Side-chain preferences of a minibinder against a DUF7709 domain protein

The target was a DUF7709 domain-containing protein from the leotiomyceta fungi, or possibly a single domain of it. Its site combined helices, strands and loops, with many nonpolar side chains and several charged ones.

Target sequence: MASGPNTDLAALNSAVLGAKMPEITLPDGSKVQTGTVGALLINIRAYNEAYAAGDKGKTAKLEEAMAATLPLLDRVGMFDLFTPDEWIQGANEGRKTVGKLFKEFKAQQSS

Starting binder, 78 residues: SAFLRKSARRLIKFLRKYKPGLSPDAKKGARLLIKEAKKPNPSPKKLQKIADYYAGKHDEVFLLKDAVISFIIFLFDN

This is the structural model for those sequences.
């Protein structure tokens, strides 16, 4: 049964983290699913392993999971800590993929 | 380094953005995180310990913990 974005993210985060993470309400009334950065970092590590193994099916699935975190991370300002270009720099393929996905996400919002 | 100082200022800005909405005890956690982030050489272990302790007591601190984790990983986990 299809659910709203916060419900889908809660299921994604708890599956990745192995524990239920609280949803918090900010002073403006908006809701934030916690554990989203932790889940993303675990998926980045899994992406790097799948990438090194040449497992294209697994990297594609991990890209979908990482992309699902982007609306929340953008809304709370996580990409103000490190810009998309800073995510892309270096040798970490999973971090690069997140940075590229975020640029695509922002480009779609402005079109 | 210049990148460390820039990133630490960004972390401090994030913590200050969300600190006013915290309960009084959670605000103490935010203040301790800011104090450590202001140091010339912030300790990843100390930042993690503060974030874990206060997030264990206050659900709202988990957002601050997410920011601390991002900061630590980008700067110290290559």
């Amino acid at each position: 049964m299809a659910s709203g974005p916060n419900t889908d993210l809660a299921a994604l985060n708890s599956a990745v983290l192995g524990a239920k993470m609280p949803e918090i309400t900010l002073p403006d009334g908006s809701k934030v699913q916690t554990g989203t950065v932790g889940a993303l970092l675990i998926n980045i590590r899994a992406y790097n392993e799948a990438y090194a193994a040449g497992d294209k099916g697994k990297t594609a699935k991990l890209e979908e999971a990482m992309a699902a975190t982007l609306p929340l991370l953008d809304r709370v300002g996580m990409f103000d800590l490190f810009t998309p270009d800073e995510w892309i720099q270096g040798a970490n393929e999973g971090r690069k993929t997140v940075g590229k996905l975020f640029k695509e996400f922002k480009a779609q919002q402005s079109s | 380094s210049a990148f460390l100082r820039k990133s630490a200022r960004r972390l401090i800005k994030f913590l200050r953005k969300y600190k006013p909405g915290l309960s009084p005890d959670a605000k103490k956690g935010a203040r301790l995180l800011i104090k450590e982030a202001k140091k010339p050489n912030p300790s990843p272990k100390k930042l993690q310990k503060i974030a874990d302790y206060y997030a264990g007591k206050h659900d709202e601190v988990f957002l601050l913990k997410d920011a601390v984790i991002s900061f630590i990983i980008f700067l110290f986990d290559n």

On the target, the site included strand residues I24 and L26, loop residues M21, P22, T34, G35 and F82, and helical residues V37, L41, V76, M78, L81, E86, W87 and R95. The binder faced it mainly with helices 1 and 4. All structures and binding outcomes here were computed, and none was measured. Each variant was made from the running best, initially the starting binder, and compared with it.

1. F3E and D77E replaced a helix 1 ring that lay against target F82 and E86, and a loop aspartate that formed a salt bridge with target R45. Computationally, this variant bound far less favorably than the running best. It had no reliable docked position. A glutamate near E86 may have been repelled, but the substitutions were not tested separately.

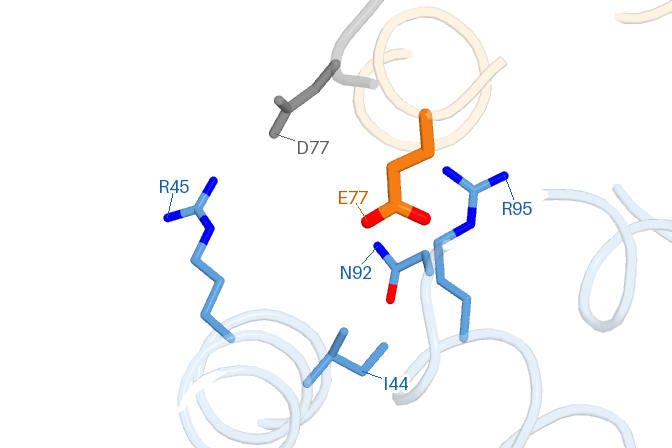
D77E overlaid on the earlier design's pose, with the old side chain in gray, the new one in orange and target I44, R45, N92 and R95 in blue. Each close-up shows one of several predicted models, with close polar atoms joined by dashes; the description keeps to bonds found in a majority of the models.

2. F74A removed a helix 4 ring that rested on target F82, W87 and R95. The predicted effect was a reduction in binding. The binder could not be placed with confidence, and alanine was probably too small to cover that aromatic patch.

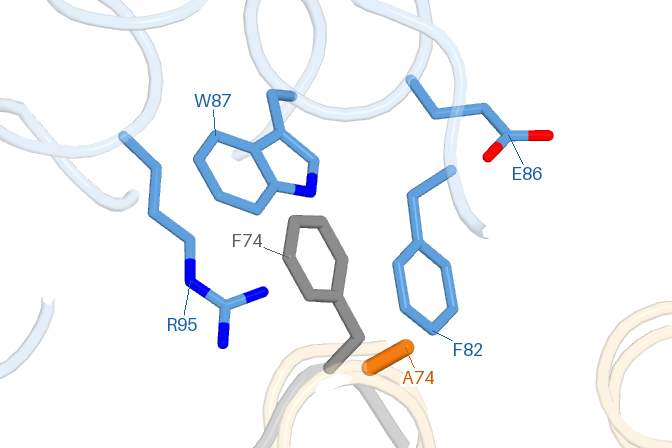
F74A with target F82, E86, W87 and R95.

3. F62N put a small amide on helix 4, where phenylalanine had touched target M21, P22 and T34. With it in the binder, predicted affinity rose sharply, and this became the running best. N62 kept P22 and T34 but no longer reached M21. In this design, binder D66 also hydrogen-bonded to the target G35 backbone and binder L63 reached target I24, so losing the ring may have let the helix settle closer.

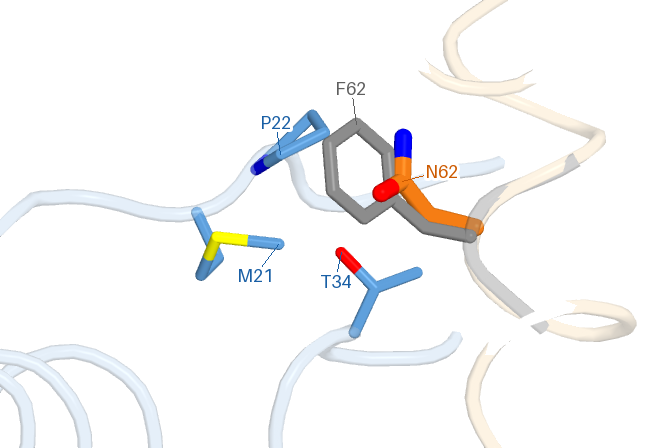
F62N with target M21, P22 and T34.

4. Y18L replaced a helix 1 tyrosine that contacted target L26 and V76 and hydrogen-bonded to the V76 backbone. Swapped into the running best, it severely impaired modelled binding. No dependable complex emerged. Leucine is shorter and has no hydroxyl, so both lost reach and the lost hydrogen bond could have mattered.

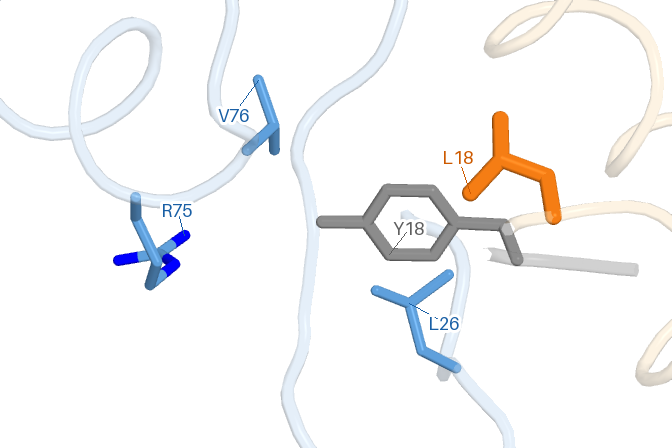
Y18L with target L26, R75 and V76.

5. D66F and F74E both changed helix 4. D66 had hydrogen-bonded to the target G35 backbone and touched V37, while F74 had covered target F82, W87 and R95. By prediction, the pair greatly diminished binding. The binder's placement was uncertain. Removing a hydrogen-bond acceptor and putting a charge against aromatic rings were both plausible causes.

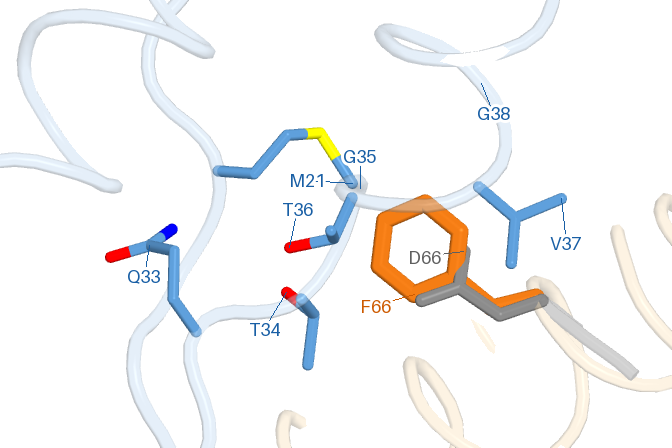
D66F overlaid on the earlier design's pose, with target M21 and Q33 through G38.

6. F3Y added a hydroxyl to the ring beside target F82 and E86, and D59S shortened a helix 4 residue touching target P22. Predicted binding suffered. Y3 hydrogen-bonded to E86 but left F82, while S59 stayed on P22. The new bond may have been a poor trade for aromatic packing, although D59S could also have contributed.

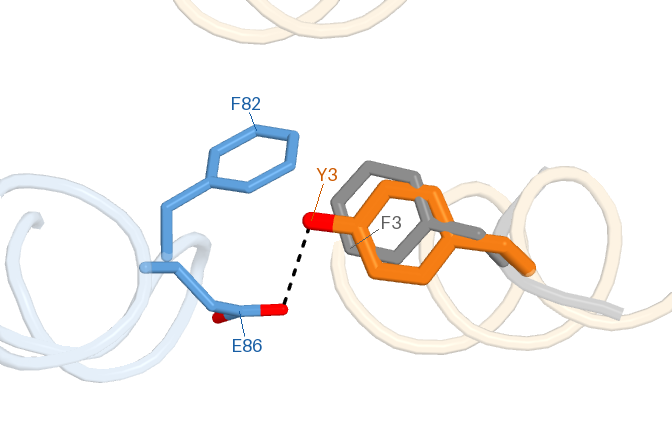
F3Y with target F82 and E86.

7. F3I and N62L put aliphatic side chains where F3 had met target F82 and E86, and where N62 had met target P22 and T34. In the calculation, this variant bound less well than the running best. I3 made no lasting contact. L62 added target M21, but binder L63 lost target I24 and binder D66 lost its hydrogen bond to target G35. Either position could have been responsible.

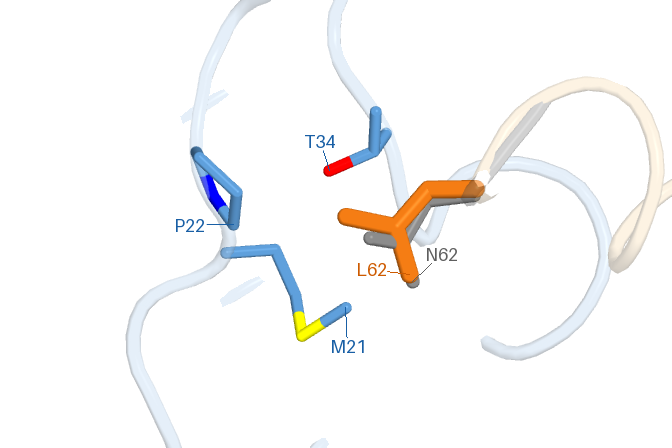
N62L with target M21, P22 and T34.

8. F3H, on its own, offered a smaller, more polar ring in place of the one on target F82 and E86. Judged against the running best, the computed effect was weaker binding. Histidine did not stay in touch with the target, which suggested that phenylalanine's nonpolar ring fitted F82 particularly well.

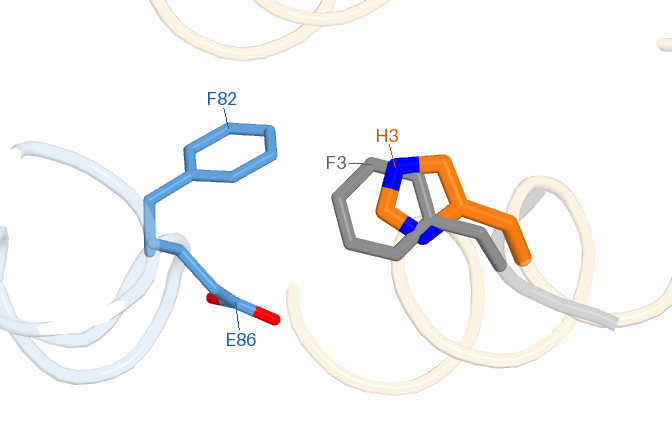
F3H with target F82 and E86.

9. E60D and L63E altered helix 4, where E60 only grazed target I24 and L63 sat against I24 and V76. With both in the binder, predicted affinity fell steeply. There was no trustworthy docked structure to inspect. A carboxylate facing nonpolar side chains seemed the likelier problem, but E60D was not ruled out.

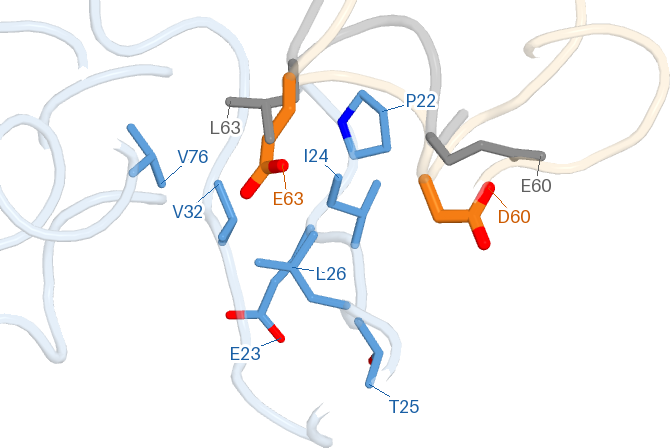
L63E and E60D overlaid on the earlier design's pose, with target P22 through L26, V32 and V76.

10. L11E replaced a helix 1 leucine that leaned on target L81. Introduced into the running best, it strongly impaired predicted binding. The binding mode was left unresolved, and the cost of stripping water from a charge next to L81 was a likely reason for the drop.

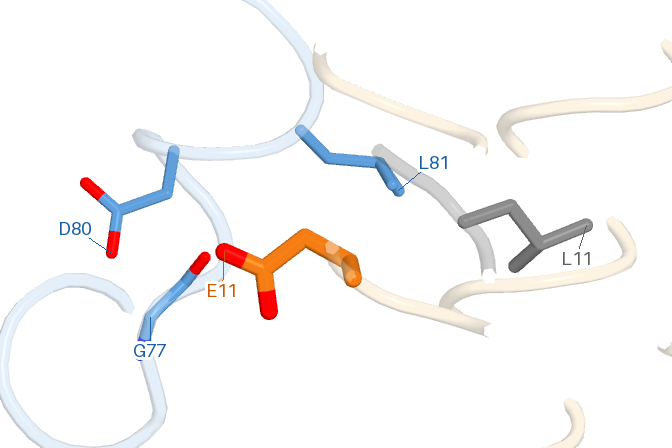
L11E overlaid on the earlier design's pose, with target G77, D80 and L81.

11. F3V and N62I placed beta-branched residues at the positions contacting target F82 and E86, and target P22 and T34, respectively. The modelling pointed to much weaker binding. V3 had no consistent partner, and I62 picked up target M21. Binder L11 and L63 lost target L81 and I24, respectively, and binder D66 lost its bond to target G35. The pair may have shifted both helices out of their best fit.

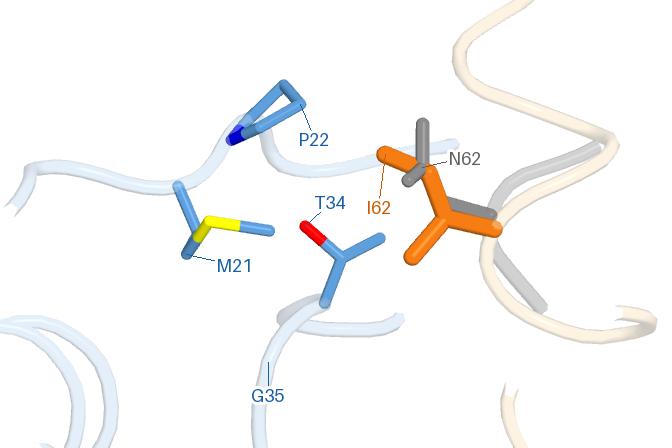
N62I with target M21, P22, T34 and G35.

12. S7A changed a helix 1 serine next to target F82. I73A trimmed a helix 4 residue that touched target L41 and hydrogen-bonded through its backbone to target R95. Predicted binding improved greatly, and both substitutions were carried forward. The alanines still touched F82 and L41, and the R95 bond was not seen in this structure, so the contacts did not explain the gain. Alanine's preference for helices may have helped at either position.

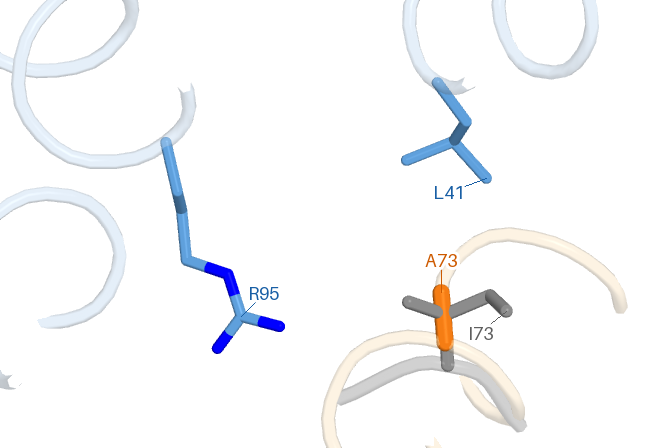
I73A with target L41 and R95.

13. N62W put a large indole where asparagine had touched target P22 and T34. Computationally, the variant compared unfavorably with the running best. W62 kept T34 and exchanged P22 for M21, while binder L63 lost target I24 and binder D66 lost target G35. This resembled the designs with phenylalanine, leucine or isoleucine here, suggesting that nonpolar bulk at this position disturbed neighboring contacts.

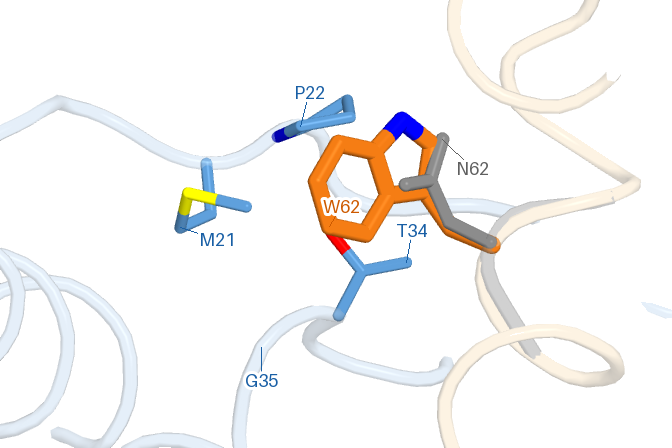
N62W with target M21, P22, T34 and G35.

14. S70L enlarged a helix 4 serine that only brushed target V37, M78, L81, F82 and W87. The change boosted predicted binding and joined the running best. Leucine packed against all of those residues, probably filling a hydrophobic pocket that serine had left mostly empty.

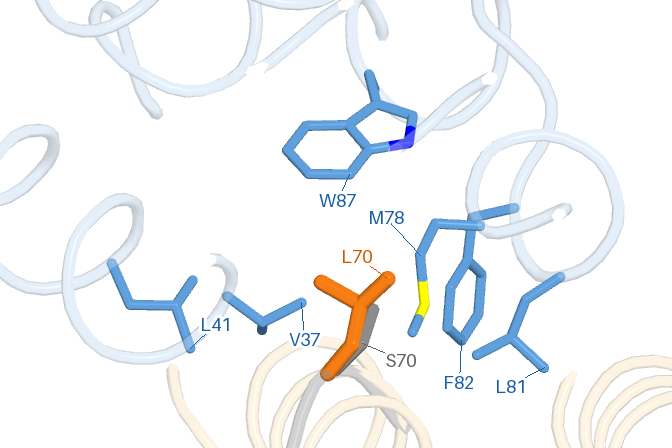
S70L with target V37, L41, M78, L81, F82 and W87.

15. F74Q exchanged the ring on target F82, W87 and R95 for a flexible amide. By prediction, it diminished binding. Q74 kept those partners and hydrogen-bonded to R95, and binder F14 gained target L81, so the contacts alone did not account for the loss. Together with the alanine and glutamate variants, the result suggested that this patch preferred a broad nonpolar face.

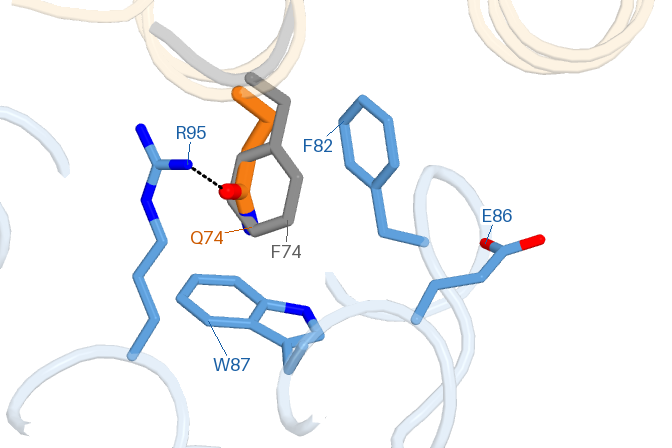
F74Q with target F82, E86, W87 and R95.

16. D66E lengthened the carboxylate side chain at target G35 and V37, and L75V shortened a helix 4 residue on target F82. Predicted binding was essentially unaffected, and neither substitution was kept. E66 hydrogen-bonded to the target backbone from G35 through G38, and V75 retained F82. However, binder F3 lost target E86 and binder I69 lost target V37, so gains and losses may have cancelled.

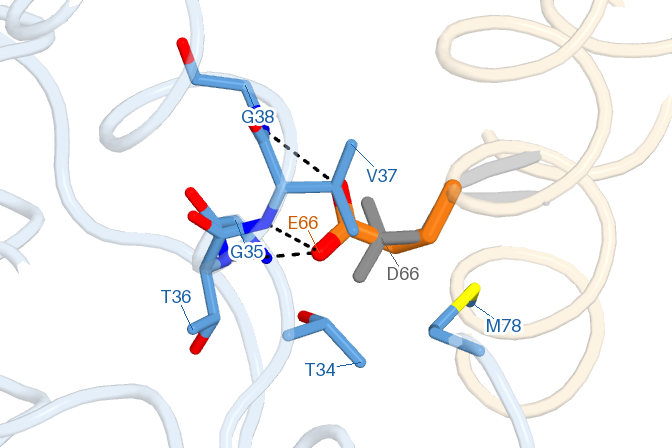
D66E with target T34 through G38 and M78.

The best design overall was variant 14, carrying S7A, F62N, S70L and I73A. It was predicted to bind far better than the starting binder, and its interface was modelled with confidence.

Final sequence: SAFLRKAARRLIKFLRKYKPGLSPDAKKGARLLIKEAKKPNPSPKKLQKIADYYAGKHDEVNLLKDAVILFIAFLFDN

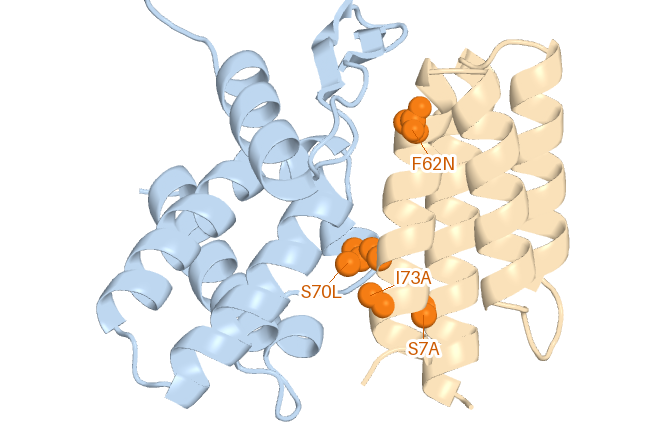
The final complex, with the target in pale blue, the binder in pale orange and the side chains that differ from the start as orange spheres.

Taken together, the predictions favored a nonpolar core on binder helix 4: leucine at 70 in the pocket around target M78 and W87, phenylalanine at 74 against target F82, W87 and R95, and probably leucine at 63 on target I24 and V76. On helix 1 they favored phenylalanine at 3, leucine over glutamate at 11, and tyrosine at 18 with its hydrogen bond to the target backbone. Alanines at binder 7 and 73 were favored as a pair. Along the target loops, they favored a small polar asparagine at binder 62 and probably a carboxylate at binder 66 to meet the backbone at target G35.

The things to avoid, by the same predictions, were bulky nonpolar residues at binder 62, negative charges facing the target's hydrophobic surface, and giving up a well-placed phenylalanine for an extra hydrogen bond.